The binder covered a surface of a bacterial MoaD/ThiS family protein where strands presented methionine and phenylalanine side chains, bordered by loops and short stretches of helix that carried several charged residues.

Target sequence: MGMEGGTMNITVKLFATFRFGRFAAATRQYPPSTQIGEVISELQIPESQVSMIMLNGRHANPDQRLNDGDSLALFPLVAGG

Starting binder, a nanobody (VHH): QVQLVESGGGLVQAGGSLRLSCAASGFDFDDYAMAWFRRAPGKEREFVAYISSSESLIEYTDSVKGRFTISRDHAKNTVSLQMNSLRPEDTAVYYCAKRDDYGGRVTLYWGQGTRVTVSA

Predicted structure:
């Protein structure tokens, strides 16, 4: 029972001010079982600035863990305001 | 007390139109992004449309682009969803949502929903 030594591919989509200094959309690599909140932190986005998290088109919470091939979208609380 | 009250649902034939409304109260509506979700029978709630507080960011799920229009009225504290060219697969309970400030984590506050049935 060995640990899978690879990473998983997550498509991350960012909007508005979250894109500045980052990207609009990218496939990023994370260790297996990475939580959504850990991705937000790695991107240096304060959770207090996130209005909604979408995982594969469905509402998700920061404590949820990601799977290979998941699509994650982060919507800001205030866009342009 | 936060309230989100959806209305405007009903039975409509395919190709028809409906306009949903979400009346918001109990919070500073102008400071919040708002979204519509829907739940088809036997399925999980899925994202439909999002509108930012400033209205500068509007996003739709792919299956509704070009058919649905989200809007908001800051004077009336309402969010609307104009649904045109309706299809049977749009049949669902539609929910208005905003970020829930309780709990300290990113979660959503939901309305009770309004039912939309699109017949062939």
């Amino acid at each position: 029972m060995g640990m899978e030594g690879g990473t998983m591919n997550i498509t991350v989509k960012l909007f508005a001010t979250f894109r500045f200094g980052r990207f609009a959309a990218a496939t990023r690599q994370y260790p297996p079982s990475t939580q959504i909140g850990e991705v937000i932190s790695e991107l240096q986005i304060p959770e207090s600035q996130v209005s909604m998290i979408m995982l594969n088109g469905r509402h998700a919470n920061p404590d949820q863990r990601l799977n290979d091939g998941d699509s994650l979208a982060l919507f800001p609380l205030v866009a342009g305001g | 007390q936060v309230q989100l009250v959806e209305s405007g649902g009903g039975l409509v034939q395919a190709g028809g139109s409906l306009r949903l409304s979400c009346a918001a109260s109990g919070f500073d509506f102008d400071d919040y992004a708002m979204a519509w979700f829907r739940r088809a029978p036997g399925k999980e709630r899925e994202f439909v449309a999002y509108i930012s507080s400033s209205e500068s960011l509007i996003e739709y799920t792919d299956s509704v682009k070009g058919r649905f229009t989200i809007s908001r009225d800051h004077a009336k504290n309402t969010v609307s969803l104009q649904m045109n060219s309706l299809r049977p697969e749009d049949t669902a309970v539609y929910y208005c949502a905003k970020r829930d400030d309780y709990g300290g984590r990113v979660t959503l506050y939901w309305g009770q929903g309004t039912r939309v049935t699109v017949s062939a």

Residues are numbered sequentially along each chain, not by an antibody scheme. Every structure was a computer prediction, and every effect on binding was estimated from those models rather than measured.

At the start, the nanobody's CDR2 lay over target Phe15 and Phe75, its framework met target Met54, Arg58 and His59, and its CDR3 reached target Glu47 and Asp63. Each design made one swap in the template, meaning the best design up to that point.

## Design 1: position 35

With phenylalanine in place of Ala35 in CDR1, predicted affinity fell sharply. The alanine had rested against target Met52, and the variant could not be docked reliably. A ring probably needed more room than this spot offered.

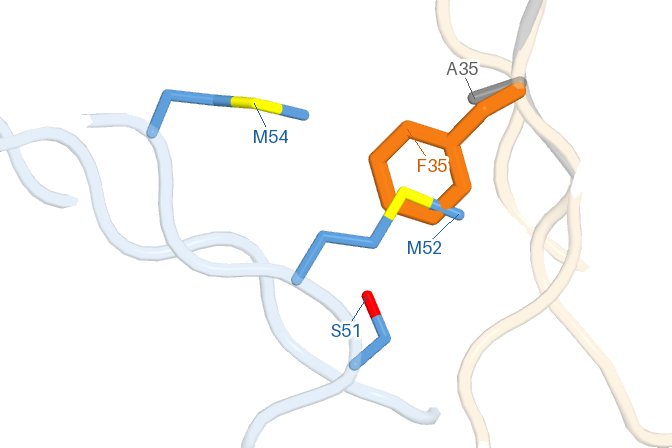
Phenylalanine (orange) in place of Ala35 (gray), laid onto the template's pose, with target Ser51, Met52 and Met54 in blue. These views use one predicted model apiece and draw its polar contacts as dashes; a bond that most other predictions lack is treated as absent in the text.

## Design 2: position 33

Proline in place of Ala33 in CDR1 came out far behind in the prediction. The alanine had only grazed target Ser51, Met52, Pro76 and Leu77, and the proline variant yielded no trustworthy complex. Such light contacts did not explain so large a loss.

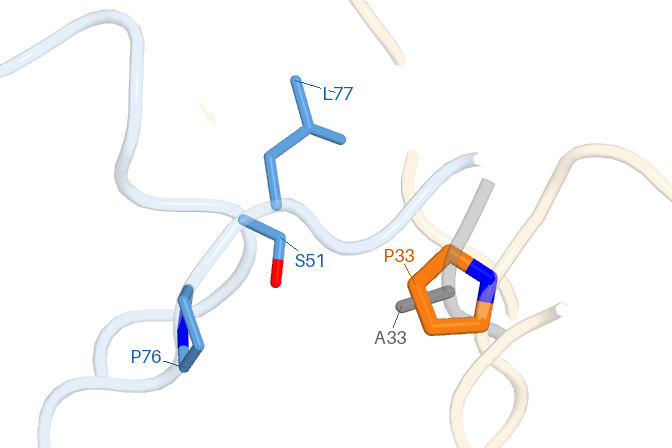
Proline in place of Ala33, with target Ser51, Pro76 and Leu77.

## Design 3: position 107

Predicted affinity rose with serine in place of Thr107 in CDR3, and this design became the template. Threonine had brushed target His59, whereas serine, a methyl group smaller, made no consistent contact. Binder Tyr50 also stopped resting on target Met52. The contacts offered no explanation for the gain.

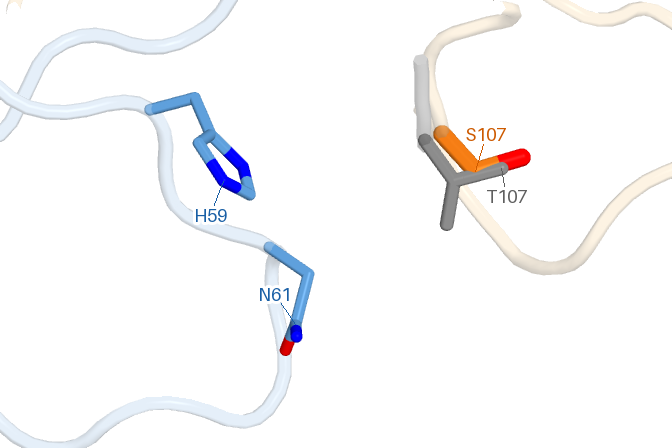
Serine in place of Thr107, near target His59 and Asn61.

## Design 4: position 108

Glutamine in place of Leu108 in CDR3 brought a large decrease in predicted affinity. Leucine had lain against target Met52 and His59, and with glutamine the binder's placement became uncertain. A polar amide was probably a poor substitute for hydrocarbon next to the methionine.

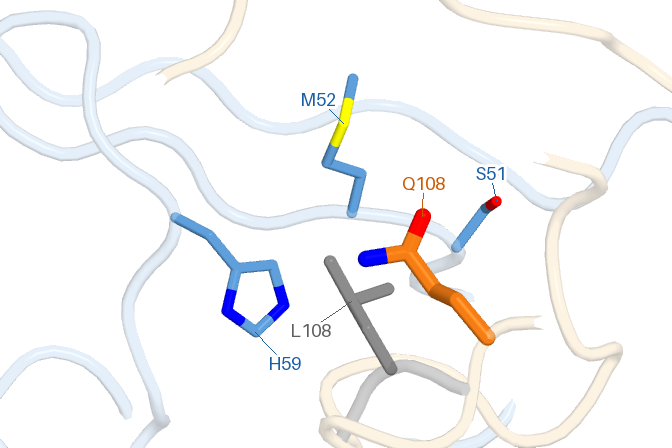
Glutamine in place of Leu108, with target Ser51, Met52 and His59.

## Design 5: position 105

The design with asparagine in place of Arg105 in CDR3 came out behind in the prediction. Arginine had formed salt bridges with target Glu47 and Asp63 while leaning on Pro62, and the short, neutral asparagine kept only the proline contact. Binder Val106 also lost touch with target Glu47, though binder Tyr50 regained target Met52. The missing charge pairs were the likeliest cause.

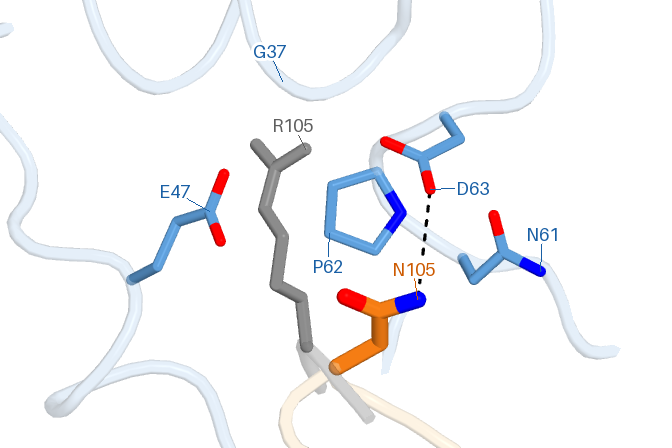
Asparagine in place of Arg105, with target Glu47, Pro62 and Asp63.

## Design 6: position 99

With aspartate in place of Arg99 in CDR3, predicted affinity fell steeply. Arginine had hydrogen-bonded to the target backbone at Glu47 and Val50 and lain along Ser48, Ser51 and Leu77. No dependable binding mode emerged for the variant, plausibly because a short carboxylate cannot donate hydrogen bonds to backbone carbonyls.

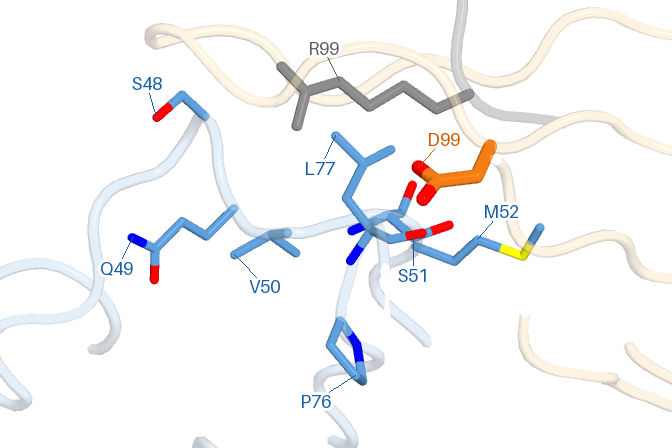
Aspartate in place of Arg99, laid onto the template's pose beside target Ser48, Val50, Ser51 and Leu77.

## Design 7: position 106

Phenylalanine in place of Val106 in CDR3 decreased predicted affinity. The ring kept all of valine's partners, target Glu47, Val50, Ile53 and Pro62. The residue also gained a backbone hydrogen bond to target His59, and binder Phe47 settled against target Gly57. Strain from the extra bulk may have offset these additions, but the contacts themselves did not account for the loss.

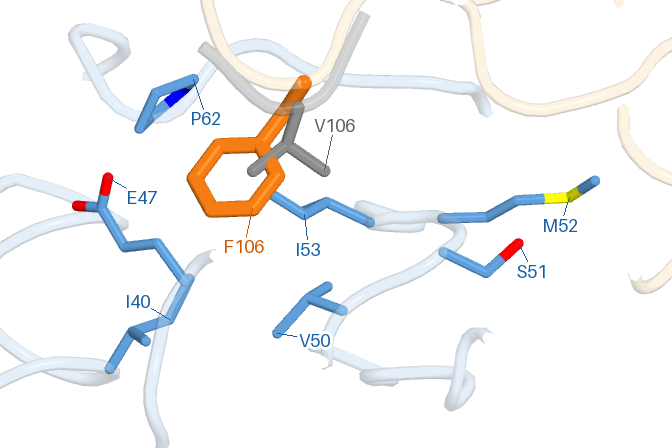
Phenylalanine in place of Val106, among target Glu47, Val50, Ile53 and Pro62.

## Design 8: position 108

Aspartate in place of Leu108 left the design far behind in the prediction. Where leucine had covered target Met52 and His59, the variant gave no credible arrangement of the two proteins. Together with the glutamine result, this suggested that the CDR3 position needed a nonpolar side chain, since burying a polar or charged group means stripping away its water.

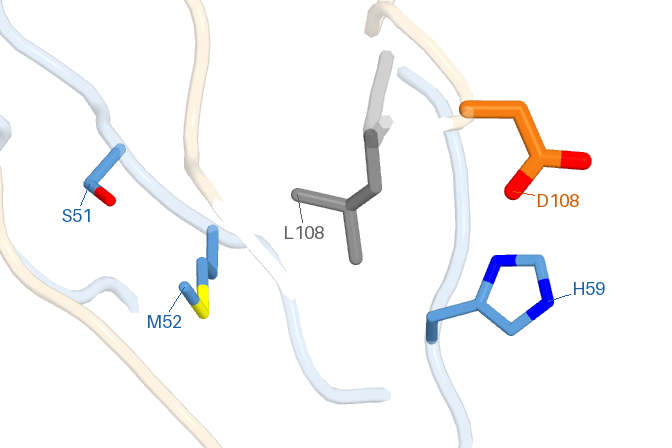
Aspartate in place of Leu108, laid onto the template's pose with target Ser51, Met52 and His59.

## Design 9: position 59

Predicted affinity fell with aspartate in place of Glu59 in CDR2. Both acids lay against target Phe15 and Phe75. Elsewhere, binder Tyr50 picked up target Met52 and binder Val106 lost target Glu47. With the charge unchanged, glutamate's extra methylene may have covered the two rings better.

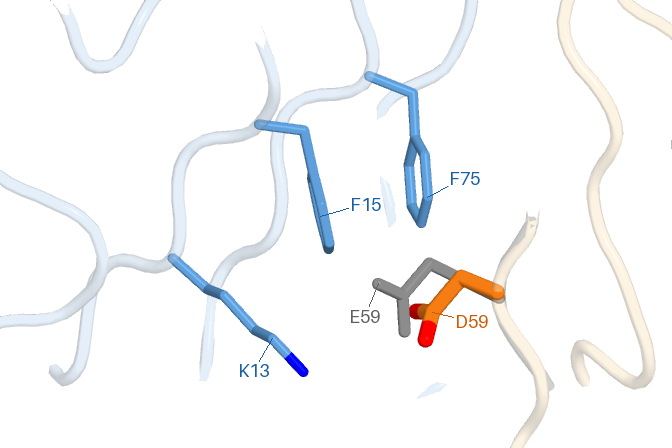
Aspartate in place of Glu59, with target Lys13, Phe15 and Phe75.

## Design 10: position 32

Isoleucine in place of Tyr32 in CDR1 came out behind in the prediction. Each side chain only skimmed target Leu77, and the one change was a new contact between binder Tyr50 and target Met52. The reason for the loss was not apparent at the interface.

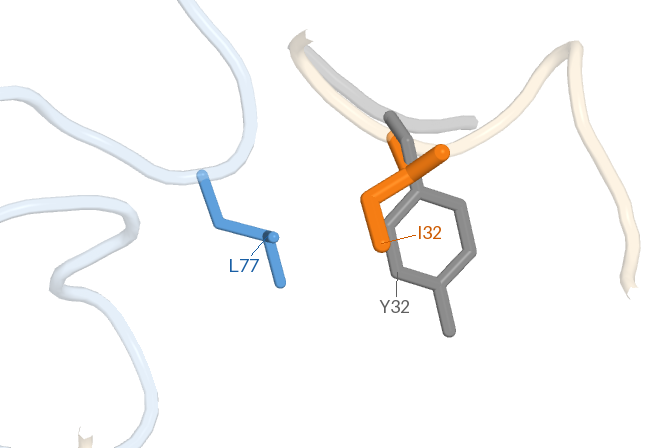
Isoleucine in place of Tyr32, beside target Leu77.

## Design 11: position 57

With histidine in place of Leu57 in CDR2, predicted affinity decreased. Leucine had sat against target Phe15 and Pro76, while histidine met target Ala16 instead. The more polar ring seemed to have given up useful hydrophobic contact, which the return of binder Tyr50 to target Met52 did not make up for.

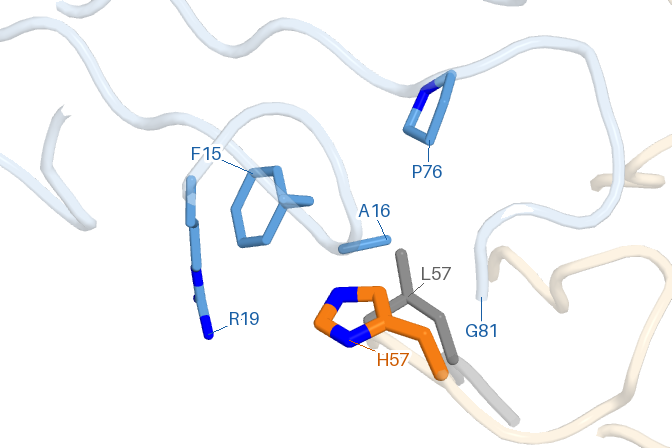
Histidine in place of Leu57, with target Phe15, Ala16 and Pro76.

## Design 12: position 35

A large fall in predicted affinity followed from leucine in place of Ala35. The complex could no longer be modelled with confidence, just as with phenylalanine. Both replacements were hydrophobic, so size was the likelier problem: alanine's methyl apparently filled the space between CDR1 and target Met52.

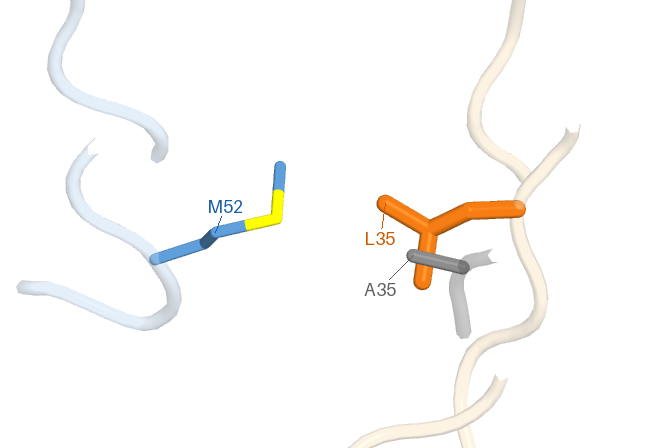
Leucine in place of Ala35, next to target Met52.

## Design 13: position 33

Proline in place of Ala33, now on the template carrying Ser107, came out ahead in the prediction and was carried forward. Alanine's glancing contacts gave way to firm ones with target Ser51 and Leu77. Binder Tyr50 also hydrogen-bonded to target Ser51 and recovered target Met52. The compact ring may have filled a small gap while steadying CDR1.

The same swap had come out far behind in design 2, which differed only in having Thr107. Its predicted effect therefore depended on the background, although the contacts did not reveal how the two positions were linked.

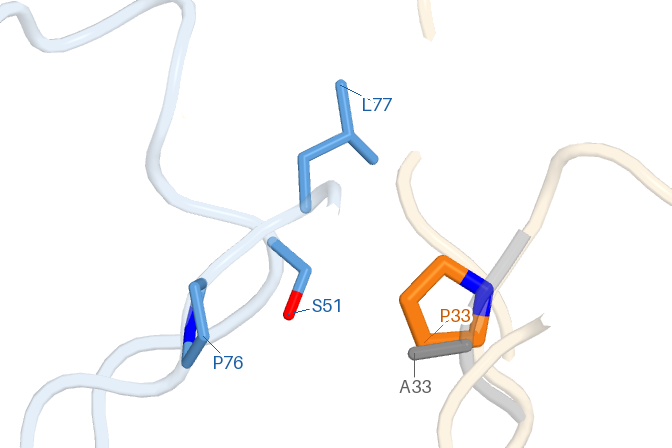
Proline in place of Ala33, shown with target Ser51, Pro76 and Leu77.

## Design 14: position 57

Predicted affinity decreased with tyrosine in place of Leu57. In this template leucine rested on target Phe15. Tyrosine reached target Phe75 as well, but the hydrogen bond from binder Tyr50 to target Ser51 disappeared. Since histidine had also lost ground, this CDR2 site appeared to suit leucine better than a ring bearing polar atoms.

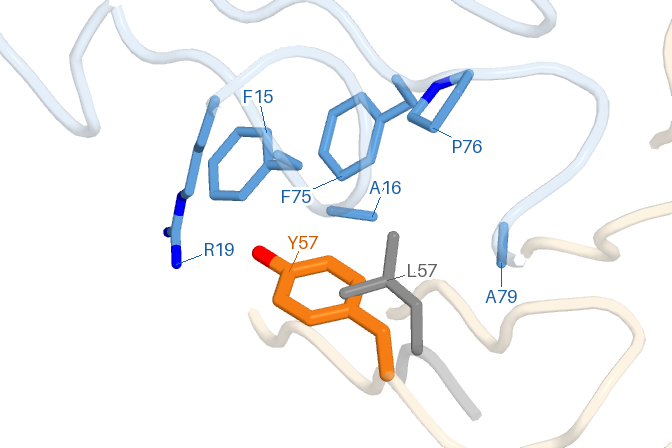
Tyrosine in place of Leu57, with target Phe15, Phe75 and Pro76.

## Design 15: position 33

The design with isoleucine in place of Pro33 came out far behind in the prediction. Isoleucine held on to target Ser51 but lost Leu77. In addition, binder Ala35 parted from target Met52, and binder Arg99 lost its hydrogen bond to the backbone of target Glu47. The larger, branched side chain may have pushed CDR1 and its neighbours out of position.

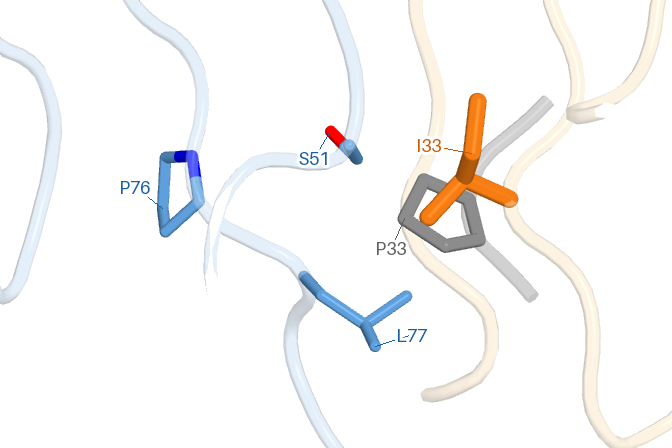
Isoleucine in place of Pro33, with target Ser51, Pro76 and Leu77.

## Design 16: position 52

With threonine in place of Ser52 in CDR2, predicted affinity fell. Threonine pressed against target Ala79, which serine had scarcely reached. Target Ser51, however, lost both its contact with binder Pro33 and its hydrogen bond with binder Tyr50. The added methyl seemed to have bought one contact at the expense of more useful ones.

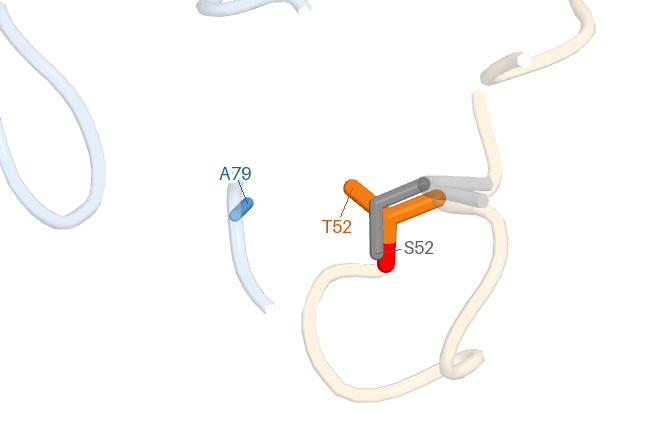
Threonine in place of Ser52, beside target Ala79.

## Design 17: position 33

Tryptophan in place of Pro33 greatly decreased predicted affinity. Proline had fitted against target Ser51 and Leu77, whereas the variant found no convincing position on the target. As with isoleucine, the result pointed to limited space at this CDR1 site.

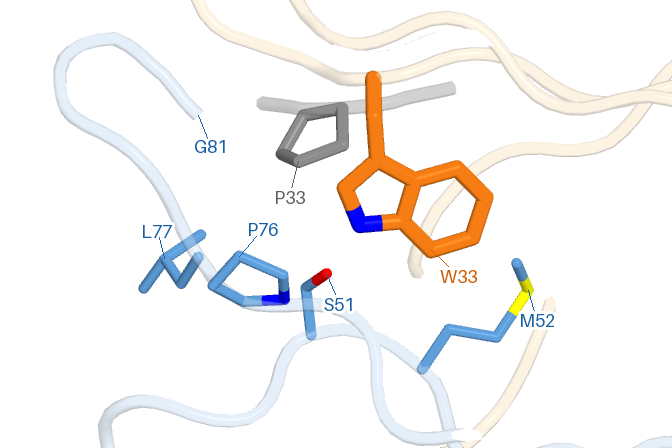
Tryptophan in place of Pro33, with target Ser51, Met52, Pro76 and Leu77.

## Design 18: position 52

Predicted affinity increased with aspartate in place of Ser52, and the swap joined the template. Like serine, aspartate made only faint contact with target Ala79, so direct contacts did not explain the gain. A polar side chain without threonine's branch near the backbone may have suited the shape of CDR2.

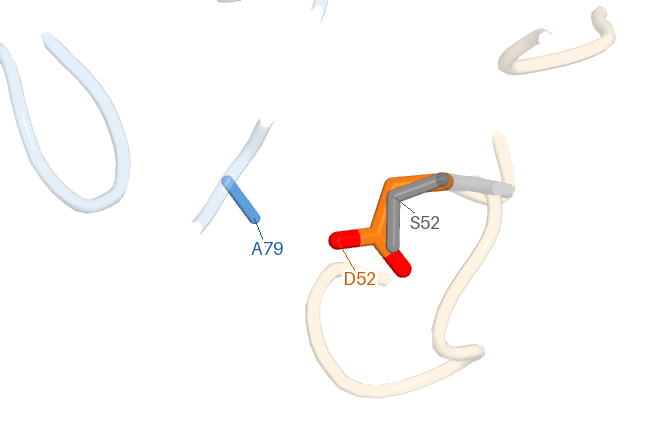
Aspartate in place of Ser52, beside target Ala79.

## The final design and what the target favored

Design 18 was the best overall and came out far ahead of the starting nanobody in the prediction, with a confidently modelled interface. It carried proline in place of Ala33, aspartate in place of Ser52 and serine in place of Thr107.

Final sequence: QVQLVESGGGLVQAGGSLRLSCAASGFDFDDYPMAWFRRAPGKEREFVAYIDSSESLIEYTDSVKGRFTISRDHAKNTVSLQMNSLRPEDTAVYYCAKRDDYGGRVSLYWGQGTRVTVSA

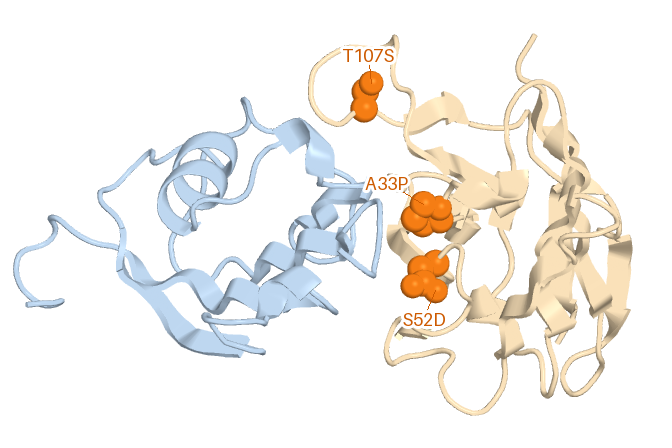
The whole final complex, with the target pale blue, the binder pale orange and the side chains that differ from the start as orange spheres.

Around target Met52, the predictions favored a close nonpolar fit: a small alanine at binder position 35, leucine at 108 and, once Ser107 was present, proline at 33 against target Ser51 and Leu77. On the acidic side they favored long, positive side chains, with binder Arg99 bonding to the target backbone and binder Arg105 pairing with target Glu47 and Asp63. Valine was preferred to phenylalanine at binder position 106. Over target Phe15 and Phe75, binder Leu57 and Glu59 outdid their replacements, while short polar residues did best at binder positions 52 and 107, which made little contact.

Binder Phe37, Phe47, Tyr50 and Trp110 supplied aromatic contacts across target Met52, Met54, His59 and Phe75, and binder Glu44 formed a salt bridge with target Arg58, but none of these was varied.

The predictions argued most strongly against bulk at binder positions 33 and 35, polarity at 108 and charge reversal at 99. They also cautioned against enlarging a side chain just to add contacts, since designs that gained contacts this way at binder positions 52, 57 and 106 still came out behind.